# Designing a minibinder against a Bacillaceae cupin

The target is a protein of the cupin family from Bacillaceae, and the sequence used may be a single domain of it. The binder is a helical miniprotein of 94 residues.

Target sequence: MKLLSFQVESGRLITDFGSDFVHQLVTRFEGEAAVSLVHLPPGGTIGMHEARVPQLMIVCCGSAEVCGSNSRFSSVKAGDAAFWTTGERHETISDEGMTALILESPVLKEQDFKL

Starting binder: SIEAVIEEMRRLFRELREAFADYDPNDPESGERIRRLLRRIGEVLEANGVVTPEMREVLRAAGGAPVERLRQLALQLHRHVFGELRARRAALAQ

The two are predicted to dock like this:
Amino acid sequence: MKLLSFQVESGRLITDFGSDFVHQLVTRFEGEAAVSLVHLPPGGTIGMHEARVPQLMIVCCGSAEVCGSNSRFSSVKAGDAAFWTTGERHETISDEGMTALILESPVLKEQDFKL
Amino acid sequence: SIEAVIEEMRRLFRELREAFADYDPNDPESGERIRRLLRRIGEVLEANGVVTPEMREVLRAAGGAPVERLRQLALQLHRHVFGELRARRAALAQ
């Protein structure tokens, strides 16, 4: 499991066109992908299972605890992400509830995420 | 307060996850630590009047289960606890 941060400090301030936002490039690739949302209620779980393909989970709101192959949990909150490789066992548990975006594609690689 | 109960439950379930990660079937103390944390969770829920029939059933089942089944029972308990605490917090905000 690799933990990633897409928090404000890792992005770039954009002021073009009178704008005032921070831009964060997550990744760029060519290939087939599944993009989905996961909604965990308070106390909800994505149960322990193997990743079929490389998977990036980006926390959009709320928070969770995530683990990979070592079964040790790490905290993630909005702006944080976790990356799992093909075959890696993983689980996600949320106390307060969480919404995350899931990007799955066989072409994703750990080195595609520079931070 | 409801916020204090929520924070105590977050702490206890974090400790419980650590205890599961540290579990060694060759060390009886590692299994007993898991059982103590589950009992402590039940005690805090009772003391604060937030225990539900669903929580009692899971805690009862955990008391009779081998350690190998406690992880799934703990996940069920976690779901019931934070679901109930969220509902109570929302009710108090009205």

The target's site combines strand residues (G43, G44, T45, E65, E91, I93, S94) with loop residues (P41, P42, S71, R72, F73, D95, E96). The binder meets it with helices 1 and 4. All structures and binding outcomes here are predicted, and none is measured.

Each mutant carries one swap in the binder and is compared with the working design, the best so far, which is initially the starting binder.

1. R17E is predicted to weaken binding greatly. In helix 1, R17 lies against the target's F73, whereas the mutant has no reliably modelled placement. Glutamate shortens the side chain and reverses its charge, probably a poor fit near the target's acidic E65 and D95.

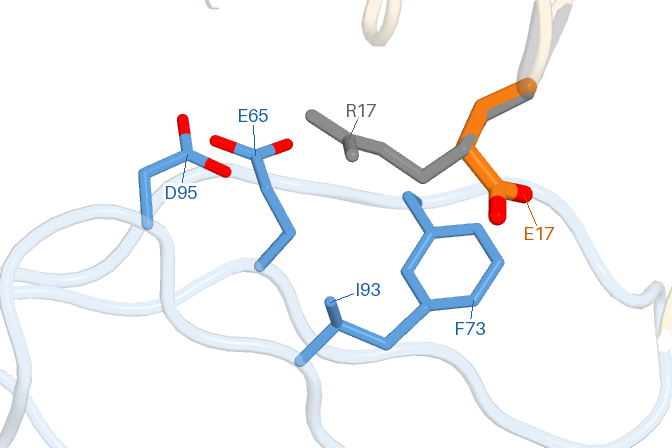
R17E overlaid on the earlier pose near target E65, F73, I93 and D95, with the old side chain gray, the new one orange and target residues blue. Dashes in these pictures mark polar contacts in a single prediction; a bond that most other predictions lack is treated as absent in the text.

2. R17M is predicted to be very harmful. Methionine offers F73 a long, flexible, neutral chain, yet the binder's position becomes uncertain. Simply avoiding a negative charge appears insufficient.

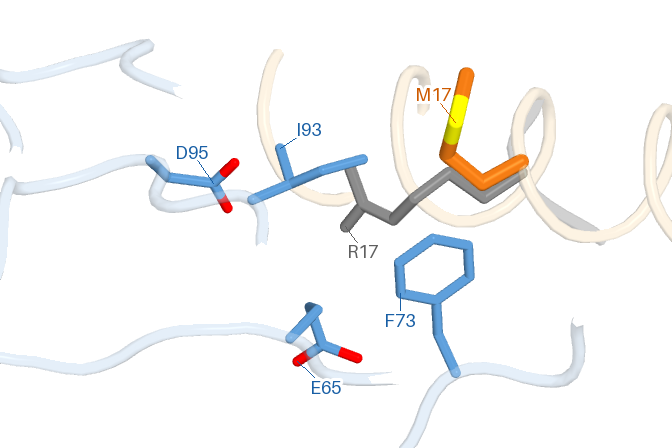
R17M overlaid on the earlier pose, beside target E65, F73, I93 and D95.

3. With R17Y, the modelled interface deteriorates sharply. Tyrosine could in principle stack with the target's F73, but no dependable arrangement emerges. Arginine may suit this spot because its flat, positive tip can interact favorably with an aromatic ring.

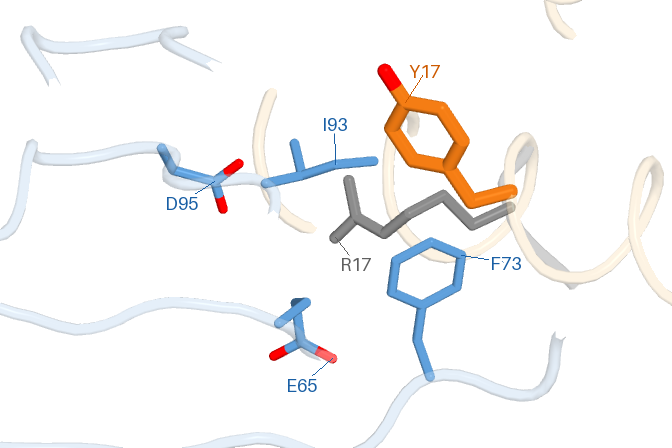
R17Y superimposed on the earlier pose, with target E65, F73, I93 and D95.

4. F82H is predicted to impair binding severely. In helix 4, F82 rests against the target's P42 and D95, and with histidine the prediction fails to settle on a complex. A smaller, more polar ring probably covers the proline less well.

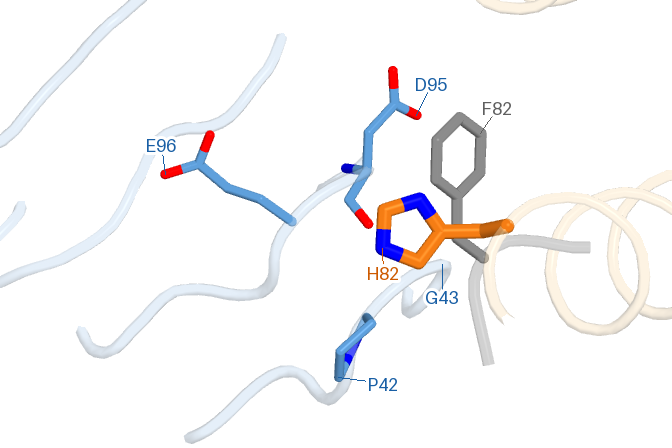
F82H with target P42, G43, D95 and E96.

5. R10K is predicted to be helpful and enters the working design. In helix 1, R10 forms salt bridges with the target's D95 and E96. Lysine keeps only the E96 bridge but lies against both residues, while the binder's E7 comes near the like-charged E96. The slimmer positive side chain may fit this acidic loop better, though the contacts do not clearly explain the gain.

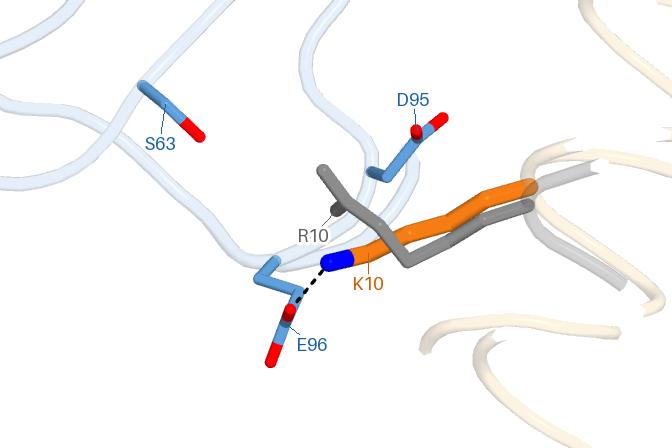
R10K with target S63, D95 and E96.

6. L75S is predicted to weaken binding. Leucine in helix 4 sits against the target's I93, while serine only grazes T45. The binder's R71 also loses its salt bridge to E91, although R17 gains one to D95. The likely cost is the missing hydrophobic contact with I93.

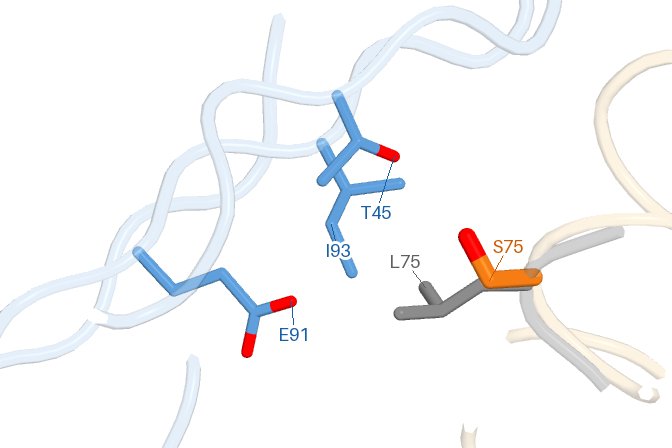
L75S with target T45, E91 and I93.

7. The modelled interface improves with R71Y, which joins R10K in the working design. Arginine at this helix 4 position makes a salt bridge with the target's E91. Tyrosine both hydrogen bonds to that glutamate and lies against it, so the benefit may come from combining a polar bond with a broad, rigid surface.

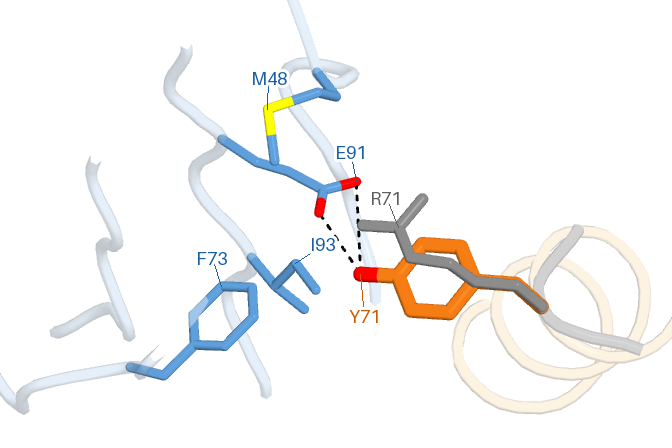
R71Y with target M48, F73, E91 and I93.

8. Y71F is predicted to be highly harmful, and Y71 stays. The swap removes only the hydroxyl that can bond to the target's E91, and the binder can no longer be placed with confidence. A ring without a hydrogen bond donor seems inadequate here.

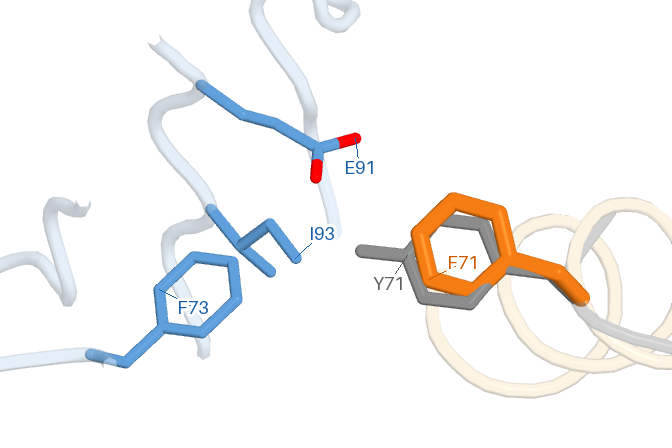
Y71F overlaid on the earlier pose, near target F73, E91 and I93.

9. K10N is far inferior by the score. Lysine touches the target's D95 and E96 and pairs with the charge of E96, while the asparagine mutant yields no trustworthy complex. Asparagine is shorter and neutral, and either difference could be responsible.

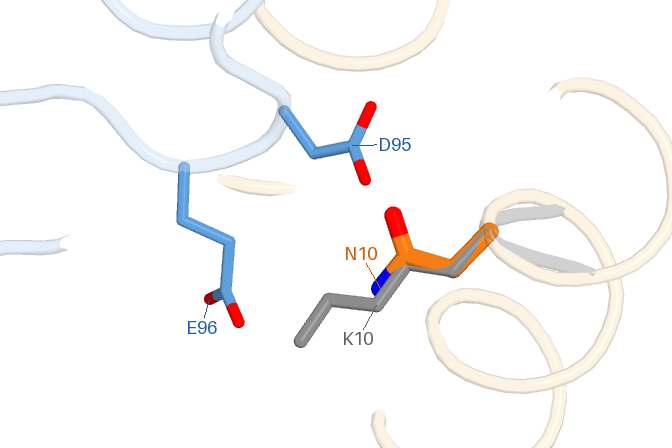
K10N overlaid on the earlier pose, beside target D95 and E96.

10. R89K is predicted to be harmless, with no clear gain, and is not kept. In the working design, R89 of helix 4 forms a salt bridge with the target's E96, which lysine merely brushes. A new bridge between binder R14 and target E65 may offset that loss.

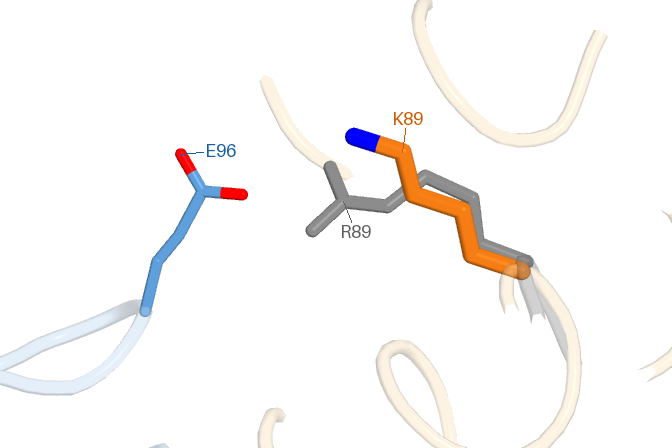
R89K beside target E96.

11. R89H is predicted to impair binding. Histidine makes no consistent contact with the target, so this position's salt bridge to E96 disappears, and binder K10 and E7 also lose some contact with E96. Since lysine is tolerated without the bridge, the cost may lie in histidine's shorter reach or its lack of a dependable positive charge.

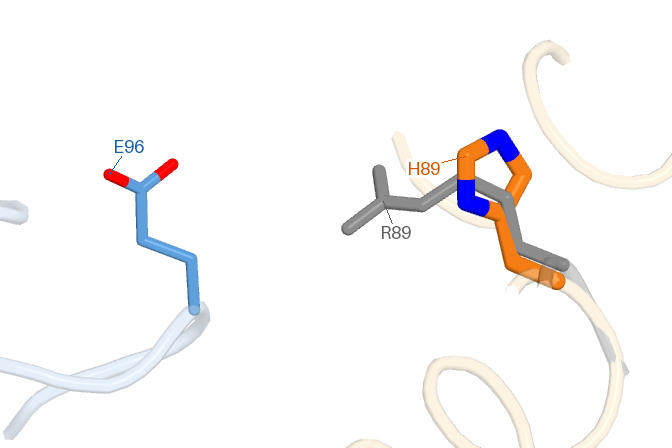
R89H beside target E96.

12. I6T leaves predicted binding about the same and is not carried forward. Both isoleucine and threonine at this helix 1 position only skim the target's E96. Such a peripheral contact probably has little to gain or lose from added polarity.

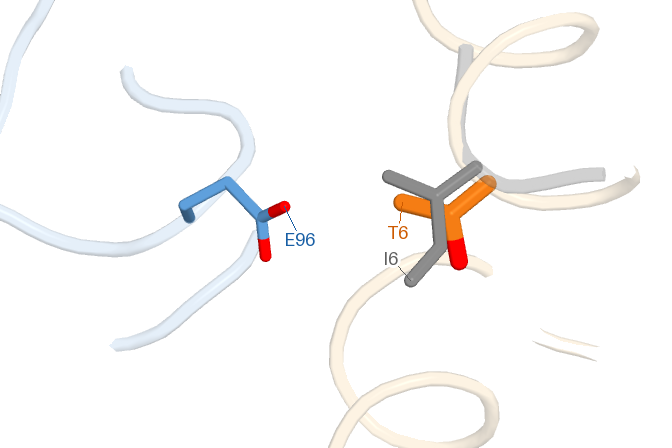
I6T next to target E96.

13. R17L is predicted to weaken binding drastically. Replacing the arginine that rests on the target's F73 with a branched hydrocarbon leaves the binding arrangement unresolved. Acidic, aromatic and aliphatic replacements all fare badly, which suggests a need for arginine's charge, shape or both.

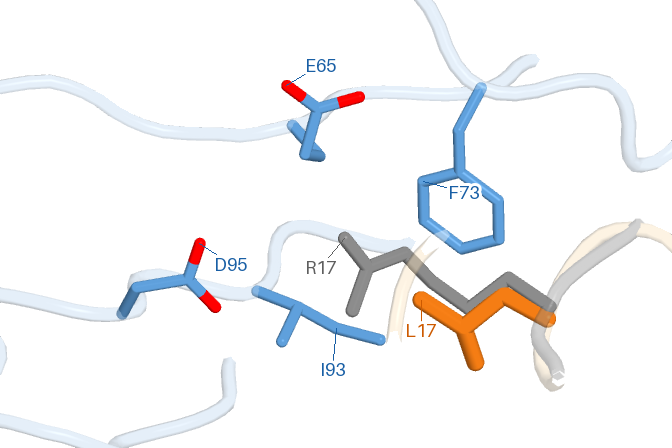
R17L superimposed on the earlier pose, with target E65, F73, I93 and D95.

14. F82Y is inferior by the score. Tyrosine retains phenylalanine's contacts with the target's P42 and D95 and adds E96, while binder H78 settles against D95. These added contacts do not explain the decline, though the hydroxyl may be awkward to accommodate against the loop.

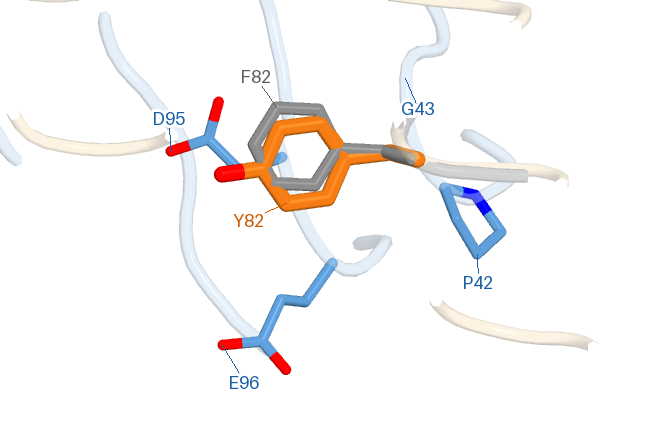
F82Y among target P42, G43, D95 and E96.

15. F82L makes the modelled interface deteriorate badly. Leucine is hydrophobic but lacks the flat face that phenylalanine presents to the target's P42 and D95, and the binder finds no convincing position. Together with the histidine and tyrosine results, this points to a preference for a nonpolar aromatic ring.

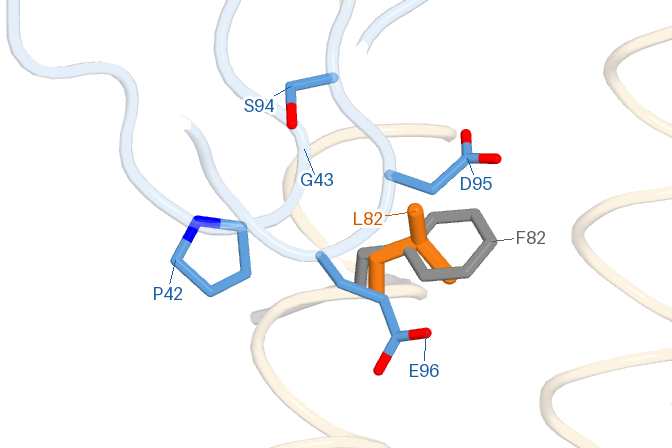
F82L overlaid on the earlier pose, with target P42, G43, S94, D95 and E96.

16. K10M is predicted to impair binding heavily. Methionine still touches the target's D95 but loses contact with E96, including the salt bridge. The binder's R89 loses its bridge to E96 too, and E7 is no longer close to it. Because methionine approaches lysine in length, the missing positive charge is the likely cause.

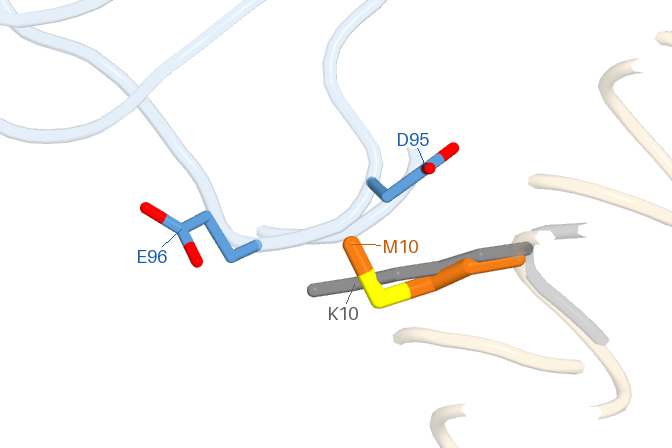
K10M with target D95 and E96.

17. R86E is predicted to be roughly neutral and is not adopted. In helix 4, R86 lies against the target's P42. Glutamate keeps that contact and adds E96, and binder H78 gains contact with I93. Meanwhile, binder R89 loses its bridge to E96, K10 no longer rests against it, and E7 is no longer near it. Gains and losses may cancel, and position 86 does not appear to require a positive charge.

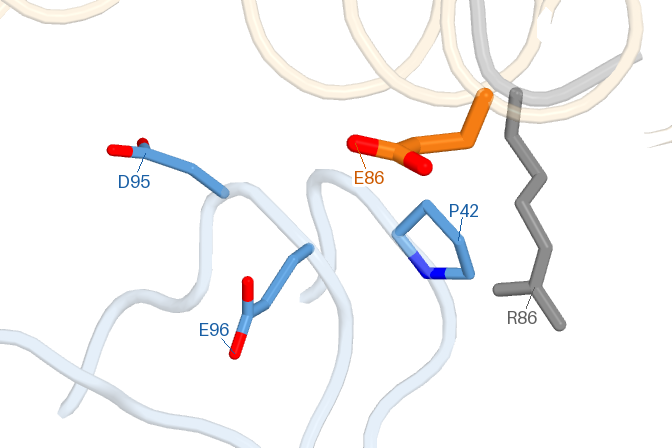
R86E with target P42, D95 and E96.

18. A21W is predicted to be severely harmful. Alanine in helix 1 touches the target's R72, whereas tryptophan contacts target M48, C67, G68, S71, F73, R89, H90 and E91, hydrogen bonding to the last. Binder R14 and R17 gain salt bridges to E65 and D95, and R17 reaches I93. However, binder D22 loses its bridge to R72, and L75 leaves I93. The bulky ring seems to push the binder into a less favorable position despite the extra contacts.

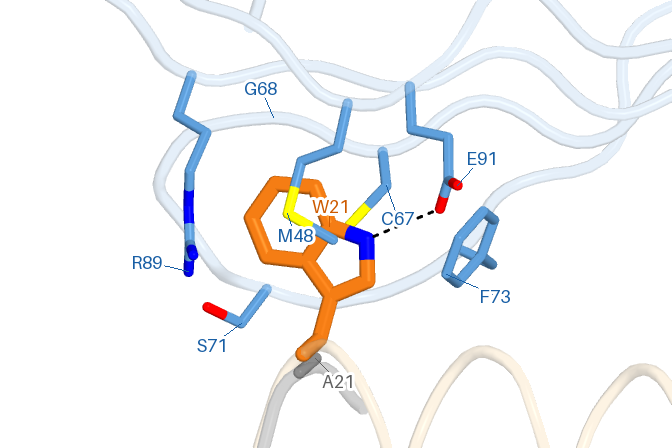
A21W with the old binder overlaid on the new pose, showing target M48, C67, G68, S71, F73, R89 and E91.

19. R86V is predicted to strengthen binding and enters the working design. Valine preserves arginine's contact with the target's P42 and adds E96, while binder R14 bridges to E65 and H78 meets I93. Glutamate makes similar contacts without a gain. Valine's advantage may be that, being compact and neutral, it leaves the K10 and R89 interactions with E96 intact.

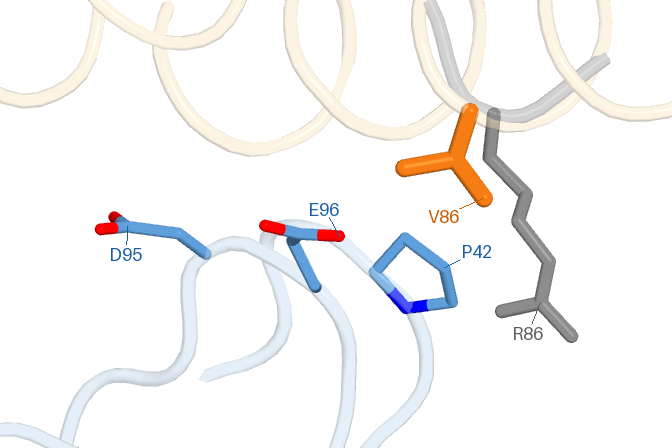
R86V with target P42, D95 and E96.

The best design overall is R10K+R71Y+R86V. It is predicted to bind far better than the starting binder, and its interface is modelled with confidence.

Final binder: SIEAVIEEMKRLFRELREAFADYDPNDPESGERIRRLLRRIGEVLEANGVVTPEMREVLRAAGGAPVERLYQLALQLHRHVFGELVARRAALAQ

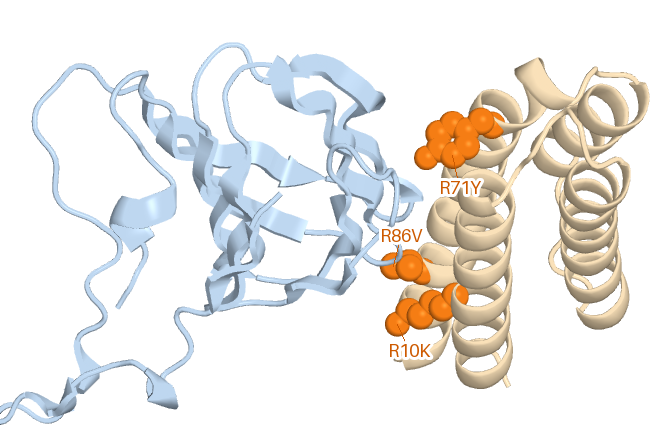
The final complex, with the target pale blue, the binder pale orange and the side chains changed from the start as orange spheres.

## What this target wants from a binder

On helix 1, the predictions favor a positive side chain at position 10 for the target's D95 and E96, with lysine ahead of arginine. They also favor arginine at 17 against F73, and alanine over bulky tryptophan at 21, beside R72.

On helix 4, they favor tyrosine at 71 to hydrogen bond with E91, leucine at 75 against I93, and phenylalanine at 82 against P42 and D95. Compact valine does best at 86, and either arginine or lysine serves at 89.

The final model also has binder H78 hydrogen bonding to D95 and the G43 backbone, R79 bonding to the P42 backbone, and salt bridges from R14 to E65 and from D22 to R72. These binder positions are not varied, so their importance is untested.

The predictions argue against neutral residues at 10, replacing R17 or F82, serine at 75, histidine at 89, and a ring without its hydroxyl at 71. Extra contacts alone are a poor guide, since both A21W and F82Y add them and are predicted to bind less well.